Mutating a minibinder against Deinococcus PqqD

The target is the pyrroloquinoline quinone biosynthesis peptide chaperone PqqD from Deinococcus: MTLRLYRGARLRYDRTRDQHVLLRAEEVTELNATAHEILSLCDGRTQAALVDELRSRYPQADPDDLAADVAEFLAEAHASQWVQRDGSGQDGAERAEPEQEGAGQDVTGHDGVGA

The starting design is a 71-residue minibinder: SNSFLQKDGSKYGVLRTMTIRELIKLIAKSPEEAEMIINYVYKEAAGDDEKSVEFQEKLLDYEDKLKKAAQ

All structures and binding effects here are computed, not measured.

Problem: Is the Y42K, D49E variant predicted to retain less affinity than the starting design, our reference?

Solution: No, it retains about the same, so the reference stays. Lys42 gives up a faint touch on target Glu26. The longer Glu49 hydrogen bonds to target Tyr6 and forms salt bridges with Arg7 and Arg24, but two hydrogen bonds to target Ala25 disappear, perhaps offsetting those additions.

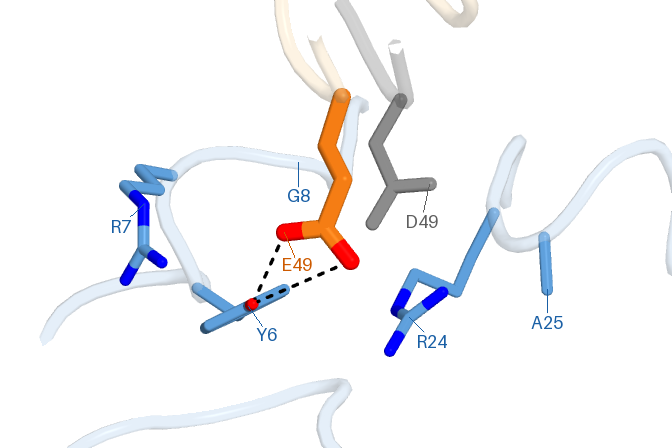
D49E, with the old side chain gray, the new one orange, and target residues including Tyr6, Arg7 and Arg24 blue. Throughout, dashed lines are the polar contacts of just the one model drawn; some don't hold up in repeat predictions, and the text doesn't count them.

Problem: After R16K, E57N and D64E, does the binder bind more or less avidly?

Solution: Apparently neither; predicted binding looks unchanged, and the reference stands. Binder position 16 loses its salt bridge to target Glu30, and position 57 loses those to target Arg10 and Arg12. Compensation may come from Asn57 hydrogen bonding to that same Arg12 and Glu64 pairing with target Arg15.

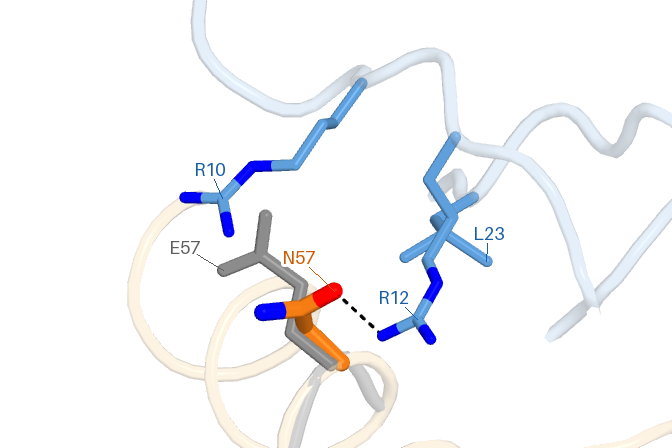
E57N beside target Arg10, Arg12 and Leu23, with the old binder overlaid on the new pose.

Problem: Rate R16L with S52N: helps, hurts, or neutral?

Solution: Hurts, by prediction. On the binder's strand, Leu16 keeps the backbone bond to target Glu30 without the salt bridge, but so did the tolerated lysine. In the third helix, Asn52 bonds to target Glu26 instead of Ala25, and binder Gln56 loses target Ala25 and Val28. That loosening may contribute.

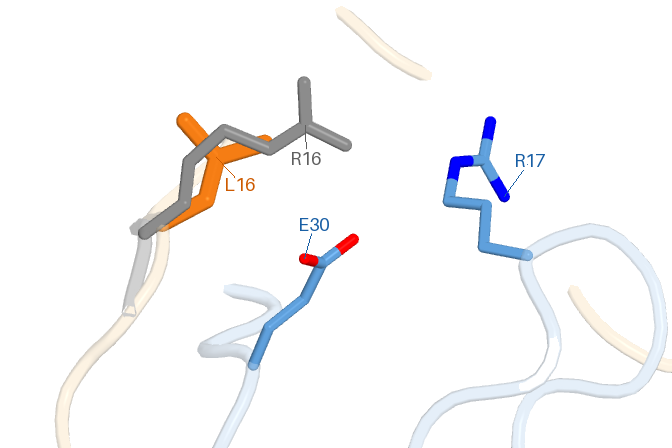
R16L with target Arg17 and Glu30.

Problem: How's binding affected by S1D, L23M and E63Q?

Solution: Very negatively, in the prediction. In the reference, binder Ser1 and Leu23 contribute little contact, while Glu63 forms a salt bridge with target Arg17. Neutral glutamine cannot make that bridge, but the variant cannot be placed reliably on the target, so the cause stays open.

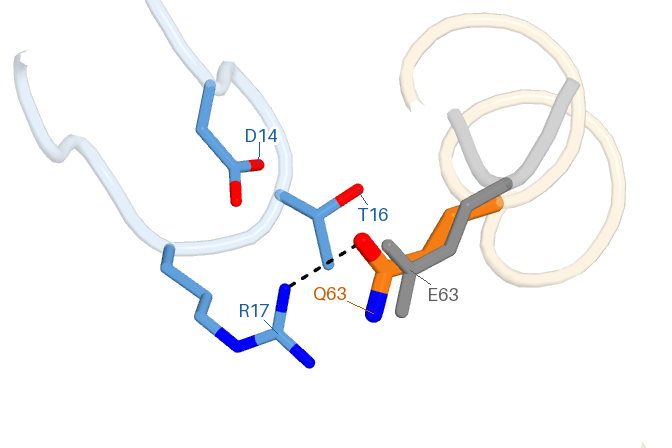
E63Q with target Asp14, Thr16 and Arg17.

Problem: Would G13S with D49T be a gain or a loss for binding?

Solution: A large predicted loss. Binder Gly13 bonds backbone to backbone with target Asn32. Serine drops that bond, and binder Leu15 loses its own to target Glu30, while Thr49 simply rests against target Ala25. The loop leading into the strand may need glycine's backbone freedom.

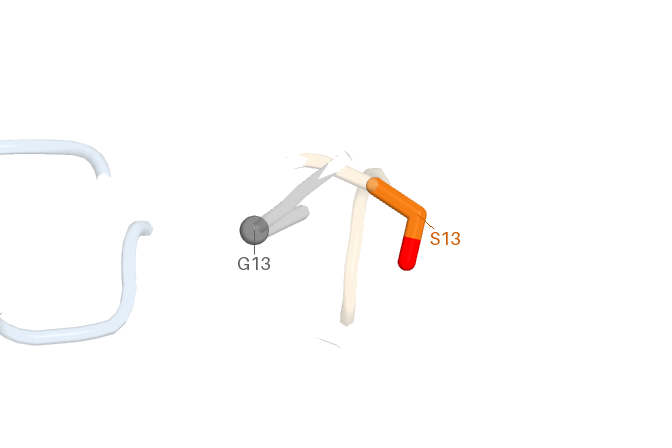
G13S, with the old binder overlaid on the new pose.

Problem: Does the E50K, E54G variant retain less predicted affinity than the reference?

Solution: Yes, far less. Binder Glu50 lies against target Arg7 and Glu54 grazes target Arg10; neither replacement holds a contact. Binder Glu57 also loses its bridge to target Arg12. A less negative helix probably suits these arginines poorly, and glycine may destabilize it.

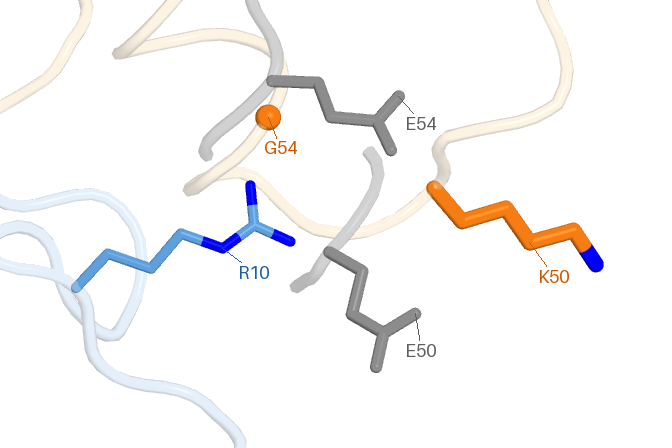
E50K and E54G near target Arg10, with the old binder overlaid on the new pose.

Problem: After F4K and M18L, does the binder hold the target more or less avidly?

Solution: Much less avidly, the prediction suggests. Binder Phe4 sits among target Thr34, Ile38, Leu54, Tyr58 and Leu66, whereas lysine only brushes Thr34. Leu18 preserves the backbone bond to target Val28, so the likelier cause is that a charged side chain abandons a greasy pocket.

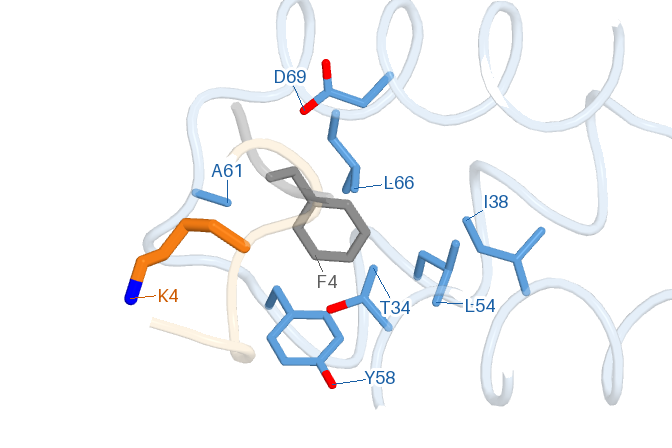
F4K with target residues including Thr34, Ile38, Leu54, Tyr58 and Leu66.

Problem: Does Y12E with K67Q help, hurt, or make no difference?

Solution: It hurts predicted binding. Binder Tyr12 lies across target Glu72, Phe73 and Glu76. Glutamate loses all three, plausibly because it lacks a ring and brings negative charge to an acidic surface. Gln67 touches target Thr16 just as lysine does.

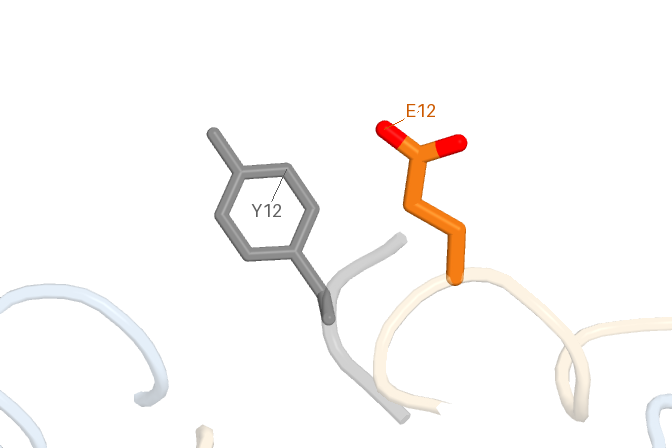
Y12E, with the old binder overlaid on the new pose.

Problem: How's binding affected by N2K and I20H?

Solution: Negatively, as modelled. Lys2 skims target Asp65, where asparagine has no lasting contact, and His20 keeps isoleucine's backbone bond and packing with target Glu26. Binder Ser52 loses its bond to target Ala25, but the contacts offer no clear explanation.

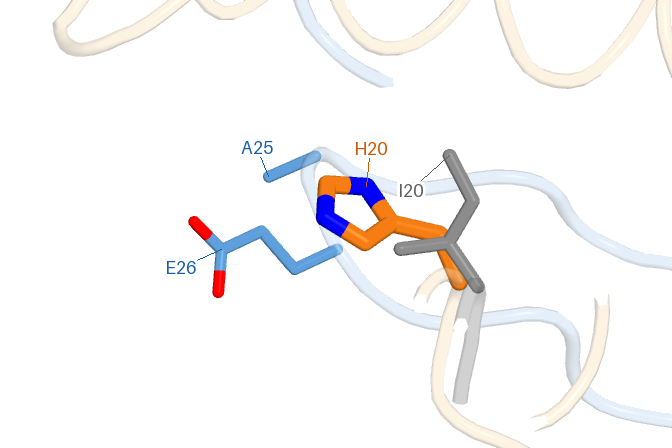
I20H with target Ala25 and Glu26.

Problem: Would T17L, M18V and Q56H together be a gain or a loss?

Solution: A large computed loss. In the reference, binder Thr17 touches target Glu27, Met18 pairs with the backbone of target Val28, and Gln56 contacts target Leu23, Ala25 and Val28. All three mutations face one short stretch, but with no trustworthy structure for the variant, none can be singled out.

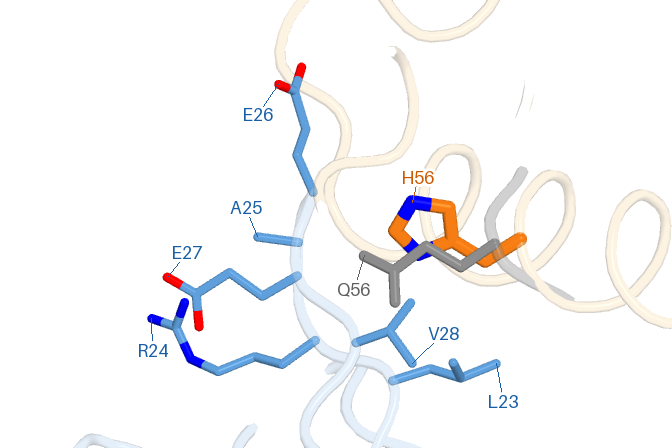
Q56H with the target stretch from Leu23 to Val28.

Problem: Does the E57D, D64Y variant retain less affinity than the reference?

Solution: No, it is predicted to hold more, and it becomes the reference. The shorter Asp57 keeps both salt bridges to target Arg10 and Arg12 and adds a backbone hydrogen bond to the latter. Binder Leu60 shifts from target Leu23 onto Arg12. Tyr64 still meets target Arg15, now offering a ring for arginine to lie against. Either mutation could be responsible.

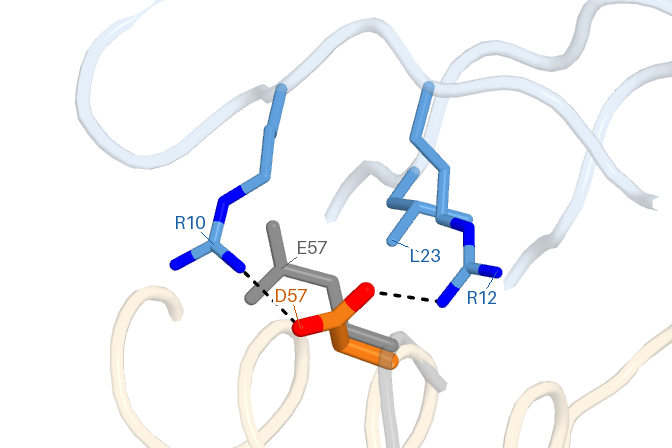
E57D with target Arg10, Arg12 and Leu23.

Problem: After Q6H, R16N and D49W, is binding more or less avid?

Solution: Apparently neither; predicted binding is about level, so the reference stays. His6 gains only a glancing contact with target Glu72, and Trp49 touches target Arg24 as well as Ala25. Asn16 loses the salt bridge to target Glu30 but keeps the backbone bond, again suggesting that the bridge is dispensable.

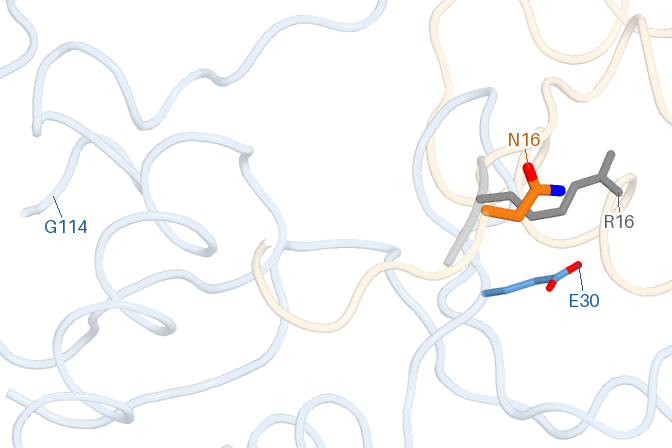
R16N with target Glu30 and Gly114.

Problem: Rate S3K, S52Y and K65Y: helps, hurts, or neutral?

Solution: Helps, by prediction, and all three join the reference. Binder position 3 goes from no stable contact to salt bridges with target Asp69 and Glu72, a natural match for lysine. Tyr52 trades serine's hydrogen bond to target Ala25 for packing against Glu26, and Tyr65 newly grazes target Arg15. The charge pairing is a plausible contributor, though no variant isolates it.

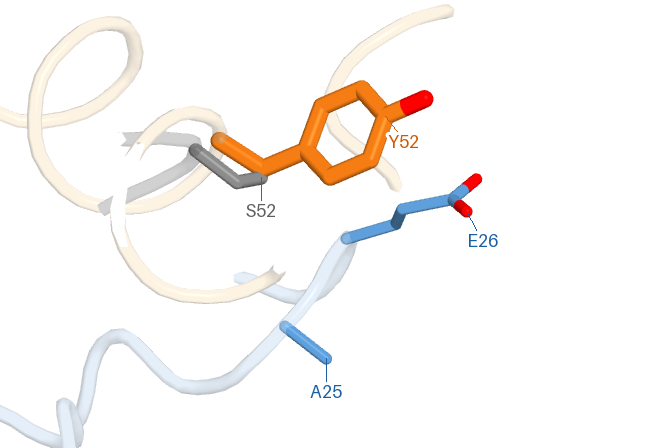
S52Y with target Ala25 and Glu26.

Problem: How's binding affected by L5V and V53I?

Solution: Very negatively, as computed. Binder Leu5 nestles against target Thr34, Ile38 and Phe73, which the shorter valine fails to reach. Binder Asp8 and Ser10 also lose hydrogen bonds to target Asn32. Ile53 keeps target Arg10 and Leu23 while exchanging Arg24 for Gly8 and Ala9, so a dislodged loop seems the likelier cause.

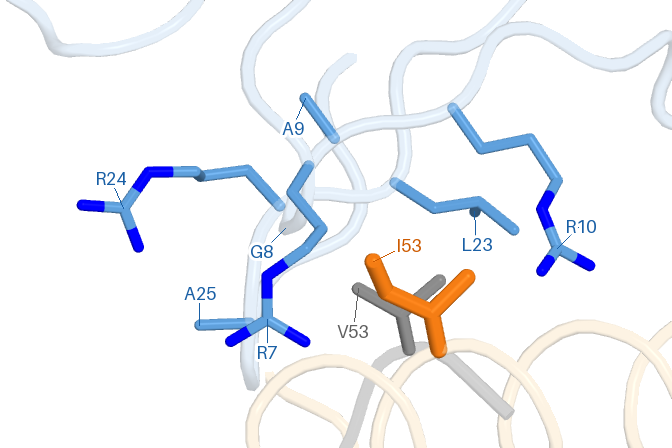
V53I with target residues including Gly8, Ala9, Arg10 and Leu23.

Problem: Would G13A with I20V be a gain or a loss?

Solution: A predicted loss. Val20 preserves the contacts with target Glu26, but Ala13 loses the backbone bond to target Asn32, and binder Val14 slips off target Thr29. Serine broke the same bond, suggesting that even a small side chain fits poorly at position 13.

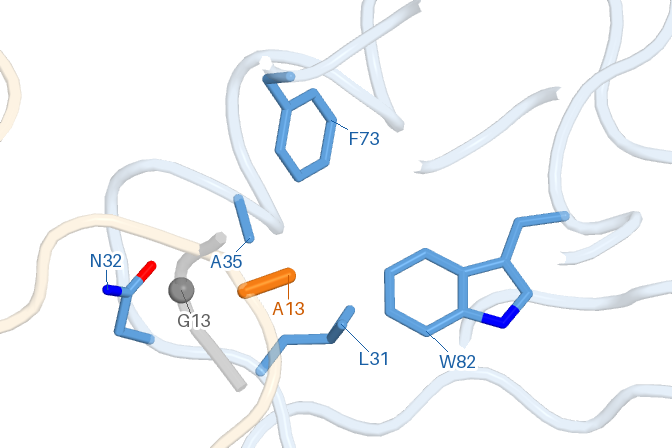
G13A with target Leu31, Asn32, Ala35, Phe73 and Trp82.

Problem: Does the F4L, L23V, D49E variant retain less predicted affinity than the reference?

Solution: Yes, far less. Leu4 leaves phenylalanine's pocket and rests only on target Ala61. Binder Val23 settles against target Val28, and Glu49 stays on target Ala25. Taken with the lysine variant, this suggests the pocket needs phenylalanine's size and shape as well as its greasiness.

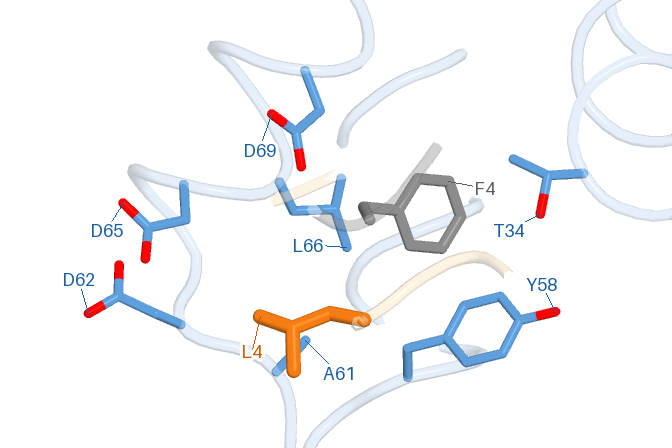
F4L with target residues including Thr34, Tyr58, Ala61 and Leu66.

Problem: After L60N and Y65N, does the binder bind more or less avidly?

Solution: Much less avidly, it seems from the prediction. Binder position 60 moves from target Arg12 to Asp14, and Asn65 loses tyrosine's light touch on target Arg15. Farther away, binder Leu15 stops packing against target Leu31 and Asn32. A small polar residue at 60 may be unable to seat the helix as leucine does.

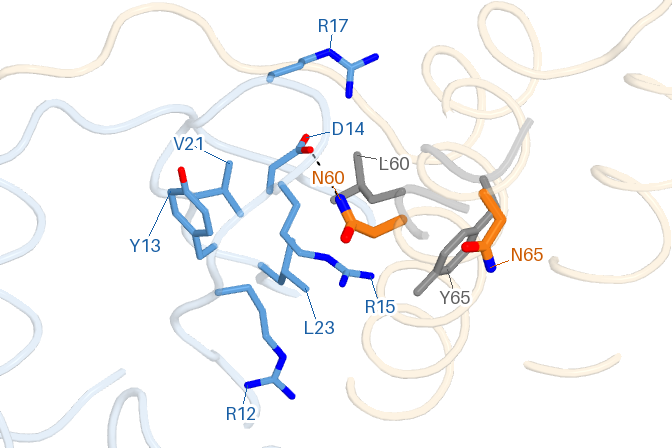
L60N and Y65N with target residues including Arg12, Asp14 and Arg15.

The best design carries S3K, S52Y, E57D, D64Y and K65Y, and is predicted to bind far better than the start: SNKFLQKDGSKYGVLRTMTIRELIKLIAKSPEEAEMIINYVYKEAAGDDEKYVEFQDKLLDYEYYLKKAAQ

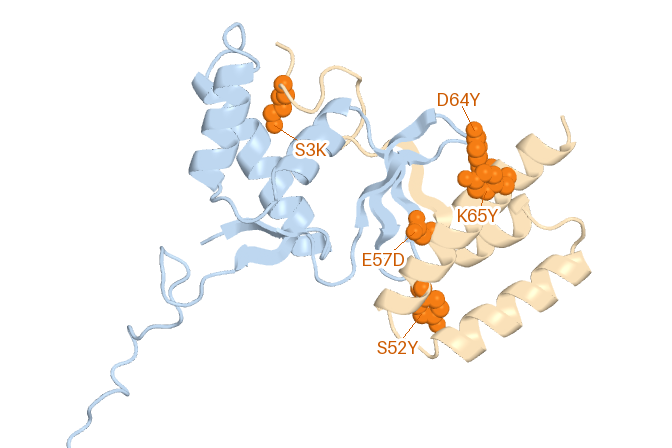
The final complex, with the target pale blue, the binder pale orange and the mutated side chains as orange spheres.

So what does PqqD want? In the binder's opening loop, the predictions favor Phe4 and Leu5 against the hydrophobic surface between the target's helices, with lysine at 3 and an aromatic ring at 12 facing nearby acidic residues. Binder Gly13 leads into a strand whose backbone pairs with target Glu30 and Val28, and whose position 16 tolerates several polar side chains.

Along the binder's third helix, they favor acidic residues such as Asp57 facing the target's arginines, leucine at 60 and possibly tyrosines at 52 and 64, while position 49 is permissive. They disfavor shrinking residues 4 and 5, adding a side chain at 13, putting an acid at 12, and stripping negative charge from that helix. Because every variant combines mutations, each single-position preference remains an inference.